Designing a nanobody against a bacterial RNA-binding S4 domain protein

The target, an RNA-binding S4 domain-containing protein: MQTSQVKIATEFIKLDALLKFSGVMETGGEAKEAIQGGKVRVNGEVCTMRGKKLRPGDVVELSGVRLTVQ

The starting nanobody: EVQLVESGGGLVQAGGSLRLSCAASGFTFSINPMYWYRQAPGKEREWVAAINPNGYAMYADSVKGRFTISRDNSKNTVYLQMNSLKPEDTAVYYCNVFVQISSRISRDYWGQGTQVTVSS

Backbone model:
């Protein structure tokens, strides 16, 4: 399990933006496919909403990668 | 030791442009997102822009369309091109990096800042 802490500078970041900013996904299309395909968990539960708002303390997991929002 | 050194600030008239630079050392620049913040007199430091290692950029609403963040990994340098400057852009501008020290610990490092003053 690869873990990373991703700093956000705003109150929240949308899930698809987080995947792109962290570098887990290079394009919006890749992020869309992973999220809508049910490959992404937010705080332990599958999330298919690209616009899910993530705040400090939220945890996102996919494909052996765990991102903690800071 | 992590060092961030900003440059390129100055006095400019409203509508003008400035390009800020931040020279970075003491960490692996090519794998870390880089950030610009600013602090106006009497106000809290606020985020301006961020850029990830691959060039994906994000901006505060107040500067979208006017400011462009970029990076040159071969020079360990991040830039902020500021166009259409307004008096409300007057602030000390800071370069920042958020470095993961361990799997559970990360640390912010800040430069000394560069003053930007926009006259009306």
């Amino acid at each position: 399990m690869q873990t990373s802490q991703v700093k956000i500078a705003t109150e929240f970041i949308k899930l698809d933006a987080l995947l792109k900013f962290s570098g887990v996904m290079e394009t919006g299309g890749e992020a869309k496919e992973a999220i809508q395909g049910g490959k992404v968990r937010v705080n332990g539960e599958v999330c298919t909403m690209r616009g899910k708002k993530l705040r400090p303390g939220d945890v996102v997991e996919l494909s052996g990668v765990r991102l903690t929002v800071q | 030791e992590v060092q961030l050194v900003e440059s390129g600030g100055g006095l400019v008239q409203a509508g003008g442009s400035l390009r800020l630079s931040c020279a970075a050392s003491g960490f692996t620049f090519s794998i870390n997102p880089m950030y610009w913040y600013r602090q106006a007199p009497g106000k809290e430091r606020e985020w301006v822009a961020a850029i990830n290692p691959n060039g994906y950029a994000m901006y505060a609403d107040s500067v979208k369309g006017r400011f462009t963040i970029s990076r040159d990994n071969s020079k360990n340098t991040v830039y902020l091109q500021m166009n259409s400057l307004k008096p409300e852009d007057t602030a000390v501008y800071y370069c920042n990096v958020f470095v993961q020290i361990s799997s559970r610990i990360s640390r912010d490092y800040w430069g000394q800042g560069t003053q930007v003053t926009v006259s009306s």

The target site spans strand residues Thr3 to Lys7 and Gln70, loop residues Ala9, Thr10 and Ile13, helical Ala17 and Lys20 to Ser22, and the following loop at Gly23, Met25 and Glu26. Structures and binding outcomes all come from computation, not measurement. Numbering is sequential along each chain, with no antibody scheme. Every change is to the binder, and each candidate is built from and compared with the current lead, initially the starting nanobody.

1. Q: The binder's CDR2 Asn52 hydrogen-bonds to the target backbone at Lys20 and Phe21, while CDR3 Asn96 and Ser106 bond to target Lys7 and Gln5. How would you sum up the predicted effect of Asn52Tyr + Asn96Leu + Ser106Thr? A: A steep decline. No reliable complex emerges. Bulk at 52 or a leucine unable to bond to lysine could be responsible, but the changes cannot be separated.

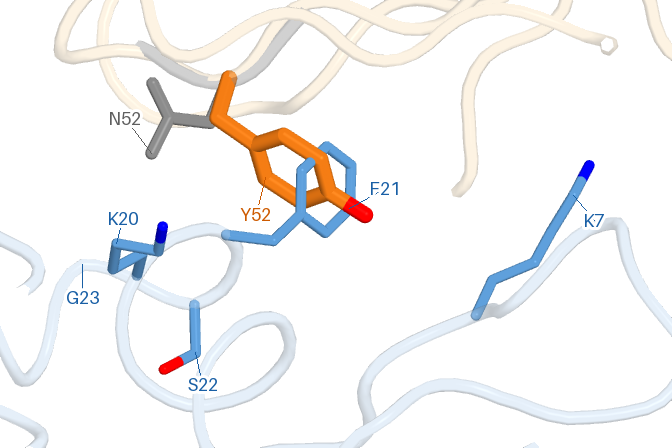
Asn52Tyr on the earlier pose near target Lys7 and Lys20 to Gly23, with the old side chain gray, the new orange and the target blue. In every panel, a dashed line is a polar contact in that particular model; the text follows the consensus of the predictions, so the two can differ.

2. Q: Ala50 in CDR2 rests against target Phe21. Does predicted binding go down after Ala50Leu? A: Yes, sharply. The model cannot place the binder with confidence, suggesting too little room beside the ring for leucine.

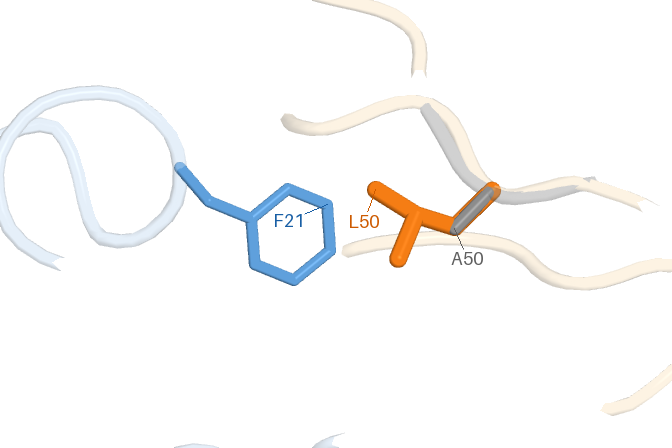
Ala50Leu on the earlier pose, beside target Phe21.

3. Q: Ile51 in CDR2 only grazes target Phe21. Good or bad for predicted binding: Ile51Val? A: Neither, and the lead stays. Valine grazes the ring too, so the missing carbon probably contributes little.

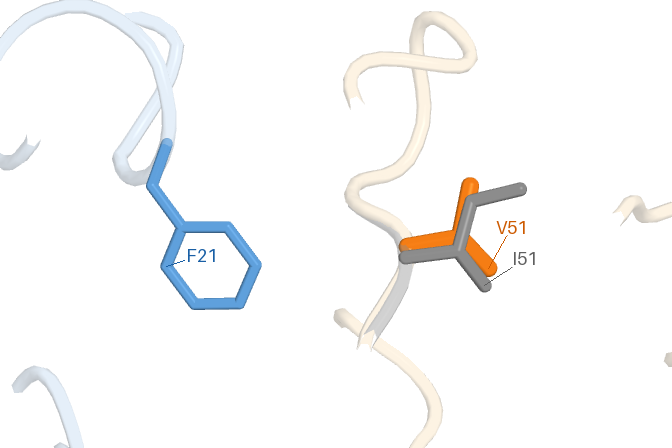
Ile51Val beside target Phe21.

4. Q: In CDR1, Pro33 contacts target Phe21, and Tyr35 lies against Lys7 and Phe21 while bonding to the Lys7 backbone. Ser106 bonds to target Gln5. Consider Pro33Leu + Tyr35Gly + Ser106Val. Does it raise, lower or preserve predicted binding? A: Lowers it greatly, with no dependable pose. Removing an aromatic ring and a serine hydroxyl could both hurt, though neither is isolated here.

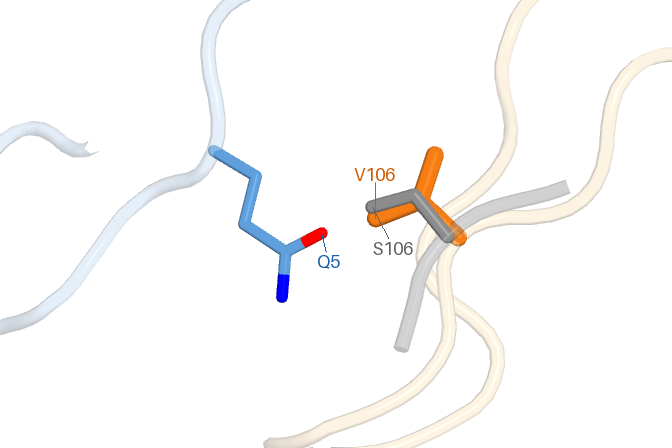
Ser106Val on the earlier pose, beside target Gln5.

5. Q: What happens to predicted binding with Tyr35Glu alone, replacing that ring against target Lys7 and Phe21? A: It gets much weaker, and placement becomes uncertain. Although glutamate might attract lysine, it is probably a poor substitute for a broad surface against phenylalanine.

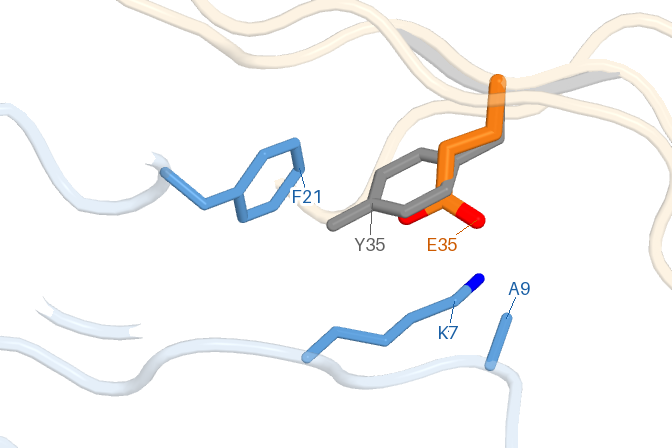
Tyr35Glu on the earlier pose, near target Lys7, Ala9 and Phe21.

6. Q: In CDR3, Phe98 covers target Gln5, Lys7 and Gln70, Gln100 bonds to the Gln5 backbone, and Ile105 brushes Gln5. Briefly, what is the predicted effect of Phe98Ile + Gln100Asn + Ile105Tyr? A: A large decline. No trustworthy complex forms. Losing the flat ring at 98 is one possible cause among the three changes.

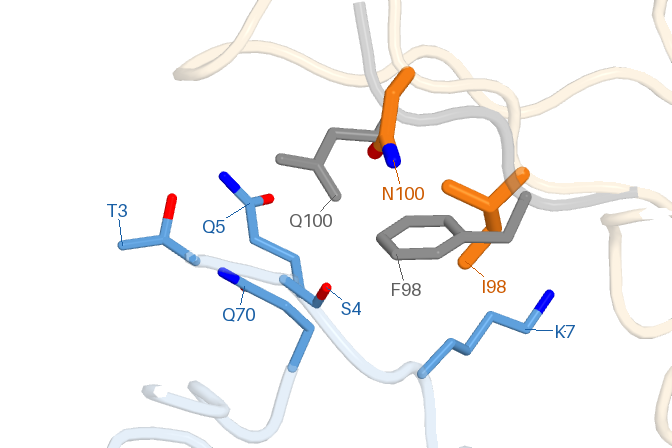
Phe98Ile + Gln100Asn on the earlier pose, near target Thr3 to Gln5, Lys7 and Gln70.

7. Q: Tyr35 meets target Lys7 and Phe21, CDR2 Met58 lies on Ile13 and Phe21, and Ile105 skims Gln5. Does Tyr35Phe + Met58Arg + Ile105Leu reduce predicted binding? A: Yes, severely. The pose is unresolved. Arginine's charge may suit the hydrophobic Ile13 and Phe21 poorly, but it is not tested alone.

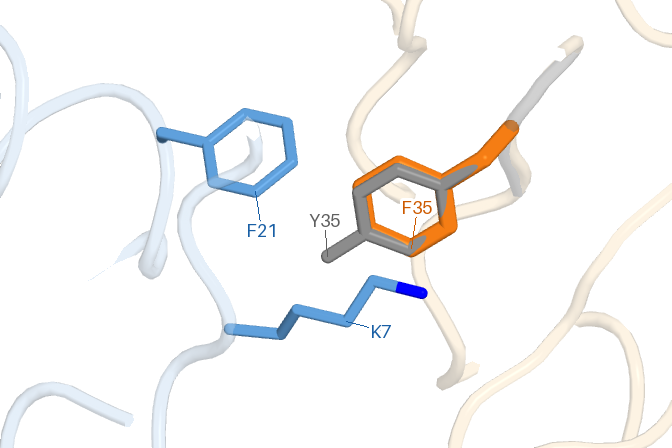
Tyr35Phe on the earlier pose, beside target Lys7 and Phe21.

8. Q: Arg104 in CDR3 bonds to target Gln5 through its own backbone. Is Arg104Pro good or bad for predicted binding? A: Bad. Proline keeps no consistent contact, and binder Gln100 and Ser103 also lose their bonds to Gln5. Lacking an amide hydrogen and restricting the backbone, proline probably reshapes the loop.

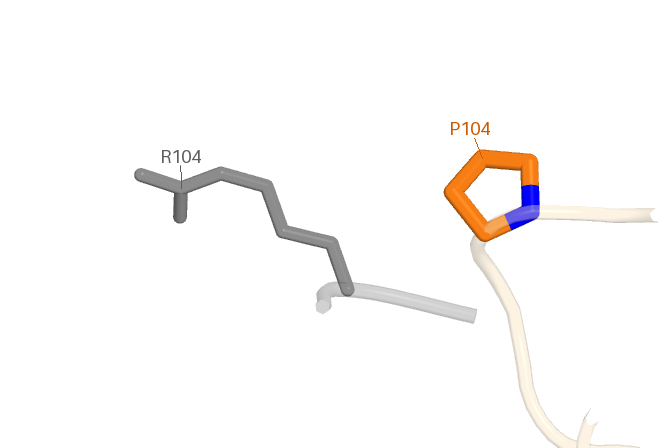
Arg104Pro, with the old binder laid onto the new pose and no target residue close enough to draw.

9. Q: Consider Tyr35Thr, again replacing the ring against target Lys7 and Phe21. Does predicted binding rise, fall or hold? A: It falls. Threonine makes no lasting contact, and binder Asn96 loses its bond to Lys7. The ring may help position that lysine, which a short side chain cannot do.

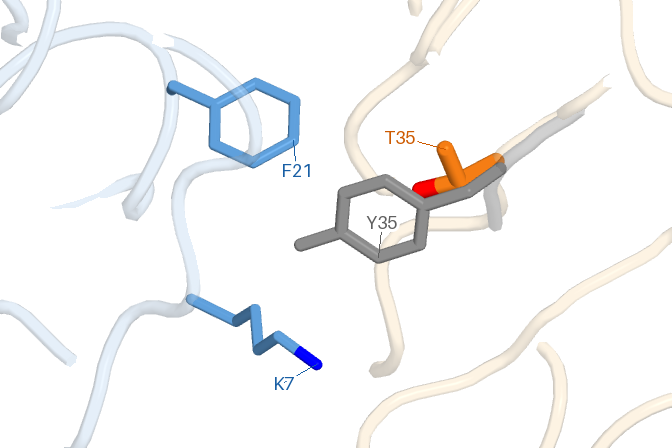
Tyr35Thr near target Lys7 and Phe21.

10. Q: Ile105 sits at the fringe of target Gln5. What happens to predicted binding with Ile105Leu alone? A: It is roughly unchanged, so the lead stays. Leucine remains peripheral, and binder Gln100 gains contact with target Ser4. This change is thus an unlikely cause of candidate 7's decline.

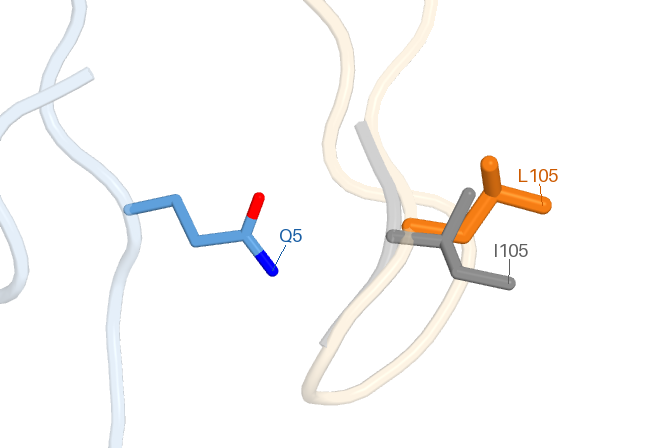
Ile105Leu beside target Gln5.

11. Q: Gln100 bonds to the target's Gln5 backbone. What is the predicted consequence of Gln100His? A: A major decline, with no convincing pose. A rigid ring may be unable to meet the strand as an amide side chain does.

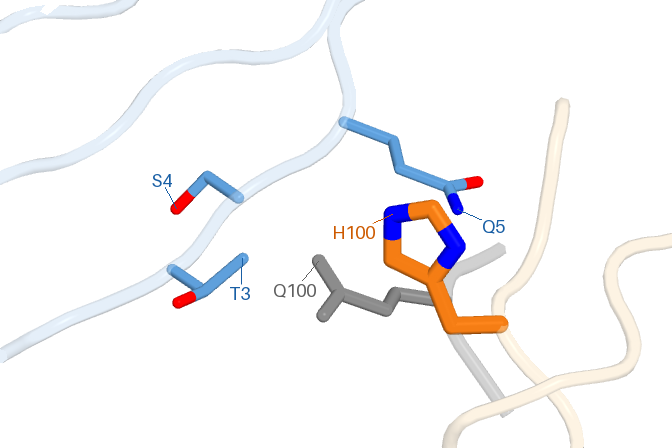
Gln100His near target Thr3, Ser4 and Gln5.

12. Q: Ser106 hydrogen-bonds to target Gln5. Does predicted binding drop after Ser106Ile? A: Yes, a long way, and the binder's placement is unreliable. Isoleucine removes the hydroxyl and adds branched bulk. Threonine and valine also appeared in much weaker candidates, so small size may matter alongside polarity.

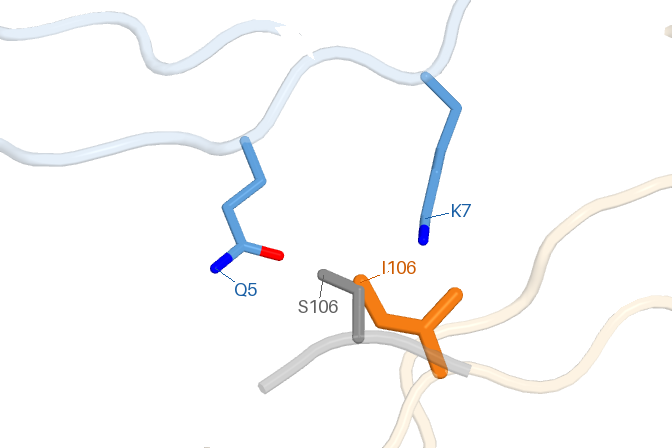
Ser106Ile near target Gln5 and Lys7.

13. Q: Pro33 leans on target Phe21. Good or bad for predicted binding: Pro33Ile? A: Good, and this becomes the current lead. Isoleucine contacts the same ring. It may fit a little more snugly here, but the contacts do not explain the gain.

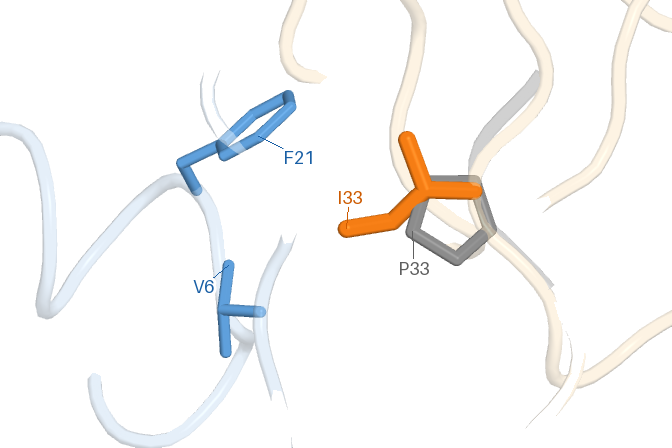
Pro33Ile near target Val6 and Phe21.

14. Q: Asn52 touches target Phe21 and bonds to the Lys20 and Phe21 backbone. Consider Asn52Gly. Does it raise, lower or preserve predicted binding? A: Raises it greatly, and it joins Ile33 in the lead. Glycine hardly reaches Phe21, but binder Pro53 now meets target Ser22 and Gly23, and binder Tyr56 reaches Ala17. Removing the side chain probably lets CDR2 settle closer to the helix. That apparently outweighs losing Asn52's bonds and those from binder Gln100 and Ser103 to Gln5.

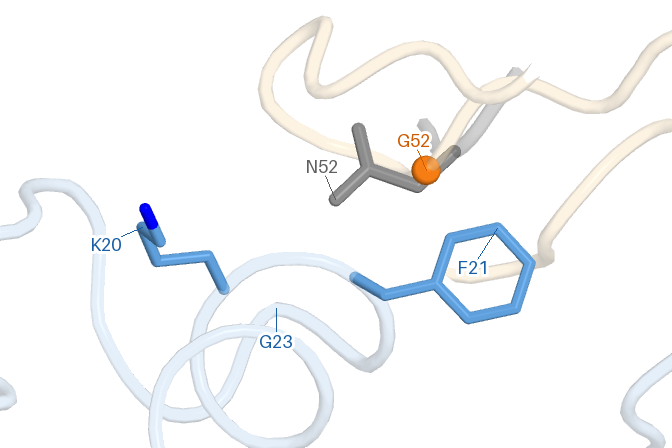
Asn52Gly near target Lys20, Phe21 and Gly23.

15. Q: Ile33 rests on target Phe21. What happens to predicted binding if we revert it with Ile33Pro? A: Very little, and the lead keeps isoleucine. Proline contacts Phe21 as well, so isoleucine's earlier advantage seems to fade once Gly52 is present.

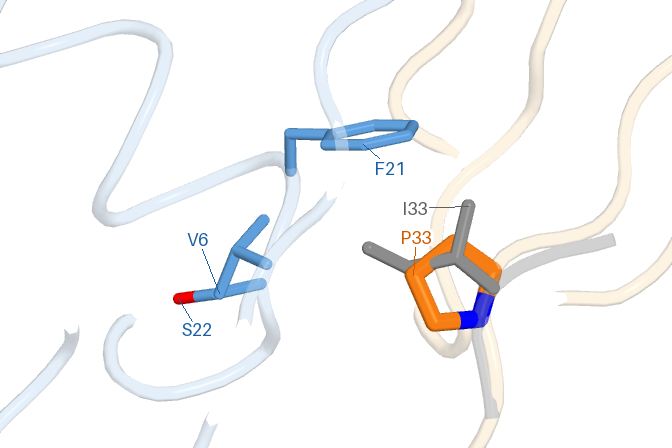
Ile33Pro near target Val6, Phe21 and Ser22.

16. Q: Tyr35 contacts target Lys7 and Phe21, CDR2 Asn54 touches Glu26, and Gln100 now bonds to the Thr3 backbone. How would you describe the predicted effect of Tyr35Phe + Asn54His + Gln100Asn? A: Improvement, and all three enter the lead. Phe35 keeps the ring contacts without tyrosine's bond to the Lys7 backbone. His54 lies against target Gly23 and Glu26 and bonds to the Gly23 backbone. Asn100 contacts target Ser4 and Gln5, bonding to the Gln5 backbone. These backbone bonds may help, but no single change can take the credit. Phe35 and Asn100, each seen earlier in a much weaker candidate, are evidently tolerated in this setting.

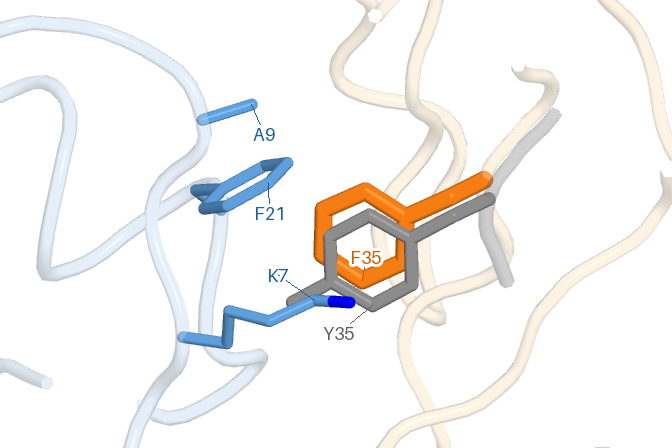
Tyr35Phe near target Lys7, Ala9 and Phe21.

17. Q: Tyr56 in CDR2 spans target Ala17, Lys20 and Phe21. Does predicted binding go down with Tyr56Ser? A: Yes, heavily. Serine scarcely reaches Lys20 and Phe21, and binder Met58 loses contact with target Ile13. The large ring probably both covers the helix and supports its neighbor.

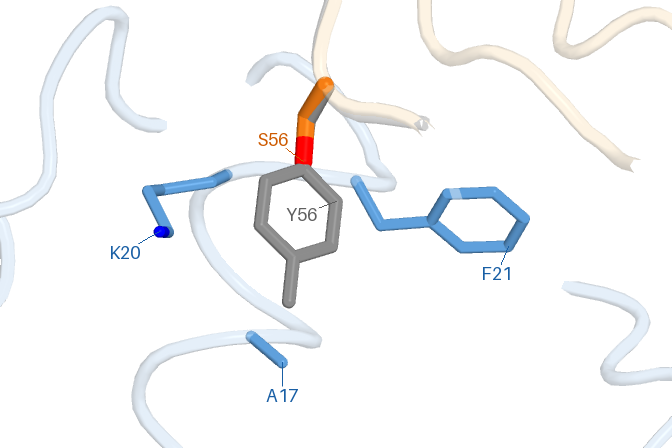
Tyr56Ser near target Ala17, Lys20 and Phe21.

18. Q: Ser103 in CDR3 now only brushes target Thr3 and Gln5. Is Ser103Asn good or bad for predicted binding? A: Neither, so the lead keeps serine. Asparagine gains a hydrogen bond to Thr3, but at the interface's edge this may be worth little more than a bond to water.

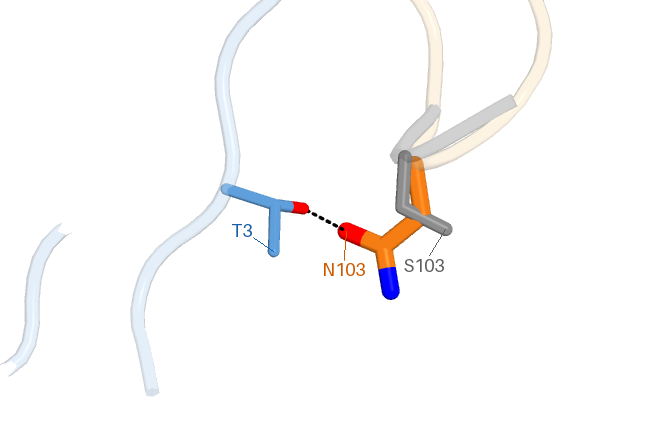
Ser103Asn beside target Thr3.

19. Q: His54 engages target Gly23 and Glu26, Phe98 covers Gln5, Lys7 and Gln70, and Asn100 bonds to the Gln5 backbone. Consider His54Ser + Phe98Asn + Asn100Phe. Does predicted binding rise, fall or hold? A: It falls steeply. Ser54 only skims target Gly23, Met25 and Glu26, and Asn98 has faint contact with Lys7 and Gln70. Phe100 still meets Ser4 and Gln5 but makes no backbone bond. Lost packing and hydrogen bonding probably combine, in unknown shares.

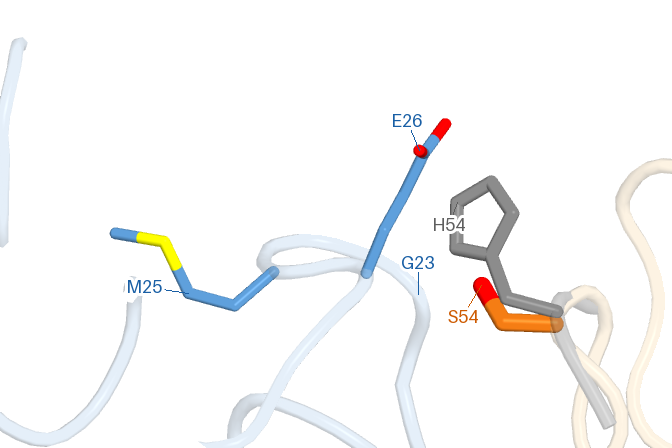
His54Ser near target Gly23, Met25 and Glu26.

Candidate 16 is the best overall, carrying Pro33Ile + Tyr35Phe + Asn52Gly + Asn54His + Gln100Asn. Its interface is confidently modelled, and its predicted binding is far better than the start's.

Its sequence: EVQLVESGGGLVQAGGSLRLSCAASGFTFSINIMFWYRQAPGKEREWVAAIGPHGYAMYADSVKGRFTISRDNSKNTVYLQMNSLKPEDTAVYYCNVFVNISSRISRDYWGQGTQVTVSS

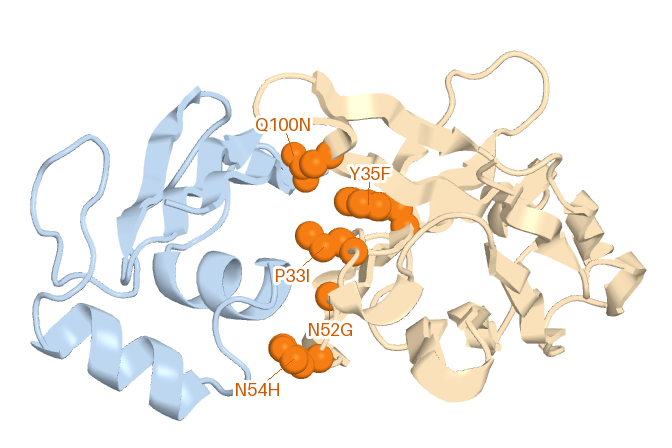
The final complex, target pale blue and binder pale orange, with side chains that differ from the start as orange spheres.

The predictions favor a nonpolar cradle around target Phe21: isoleucine or proline at binder position 33, an aromatic ring at 35, small Ala50, broad Tyr56 and probably Met58. Glycine at 52 gives the largest predicted gain, apparently bringing Pro53 onto the helix end, with His54 alongside.

Along the target strand, they favor keeping Phe98 as a cover, an amide side chain at 100 and small, polar Ser106 for Gln5. Target Lys7 retains a hydrogen bond with binder Asn96 and a salt bridge with Asp108, while framework Trp47 rests on target Ala9 and Thr10. Neither Asp108 nor Trp47 is varied.

Binder positions 51, 103 and 105 tolerate the modest changes tried. The predictions argue against bulk at 50 or 106, losing the ring at 35 or 56, histidine at 100 and proline at 104. Combined changes also cast doubt on tyrosine at 52, arginine at 58 and nonaromatic residues at 98.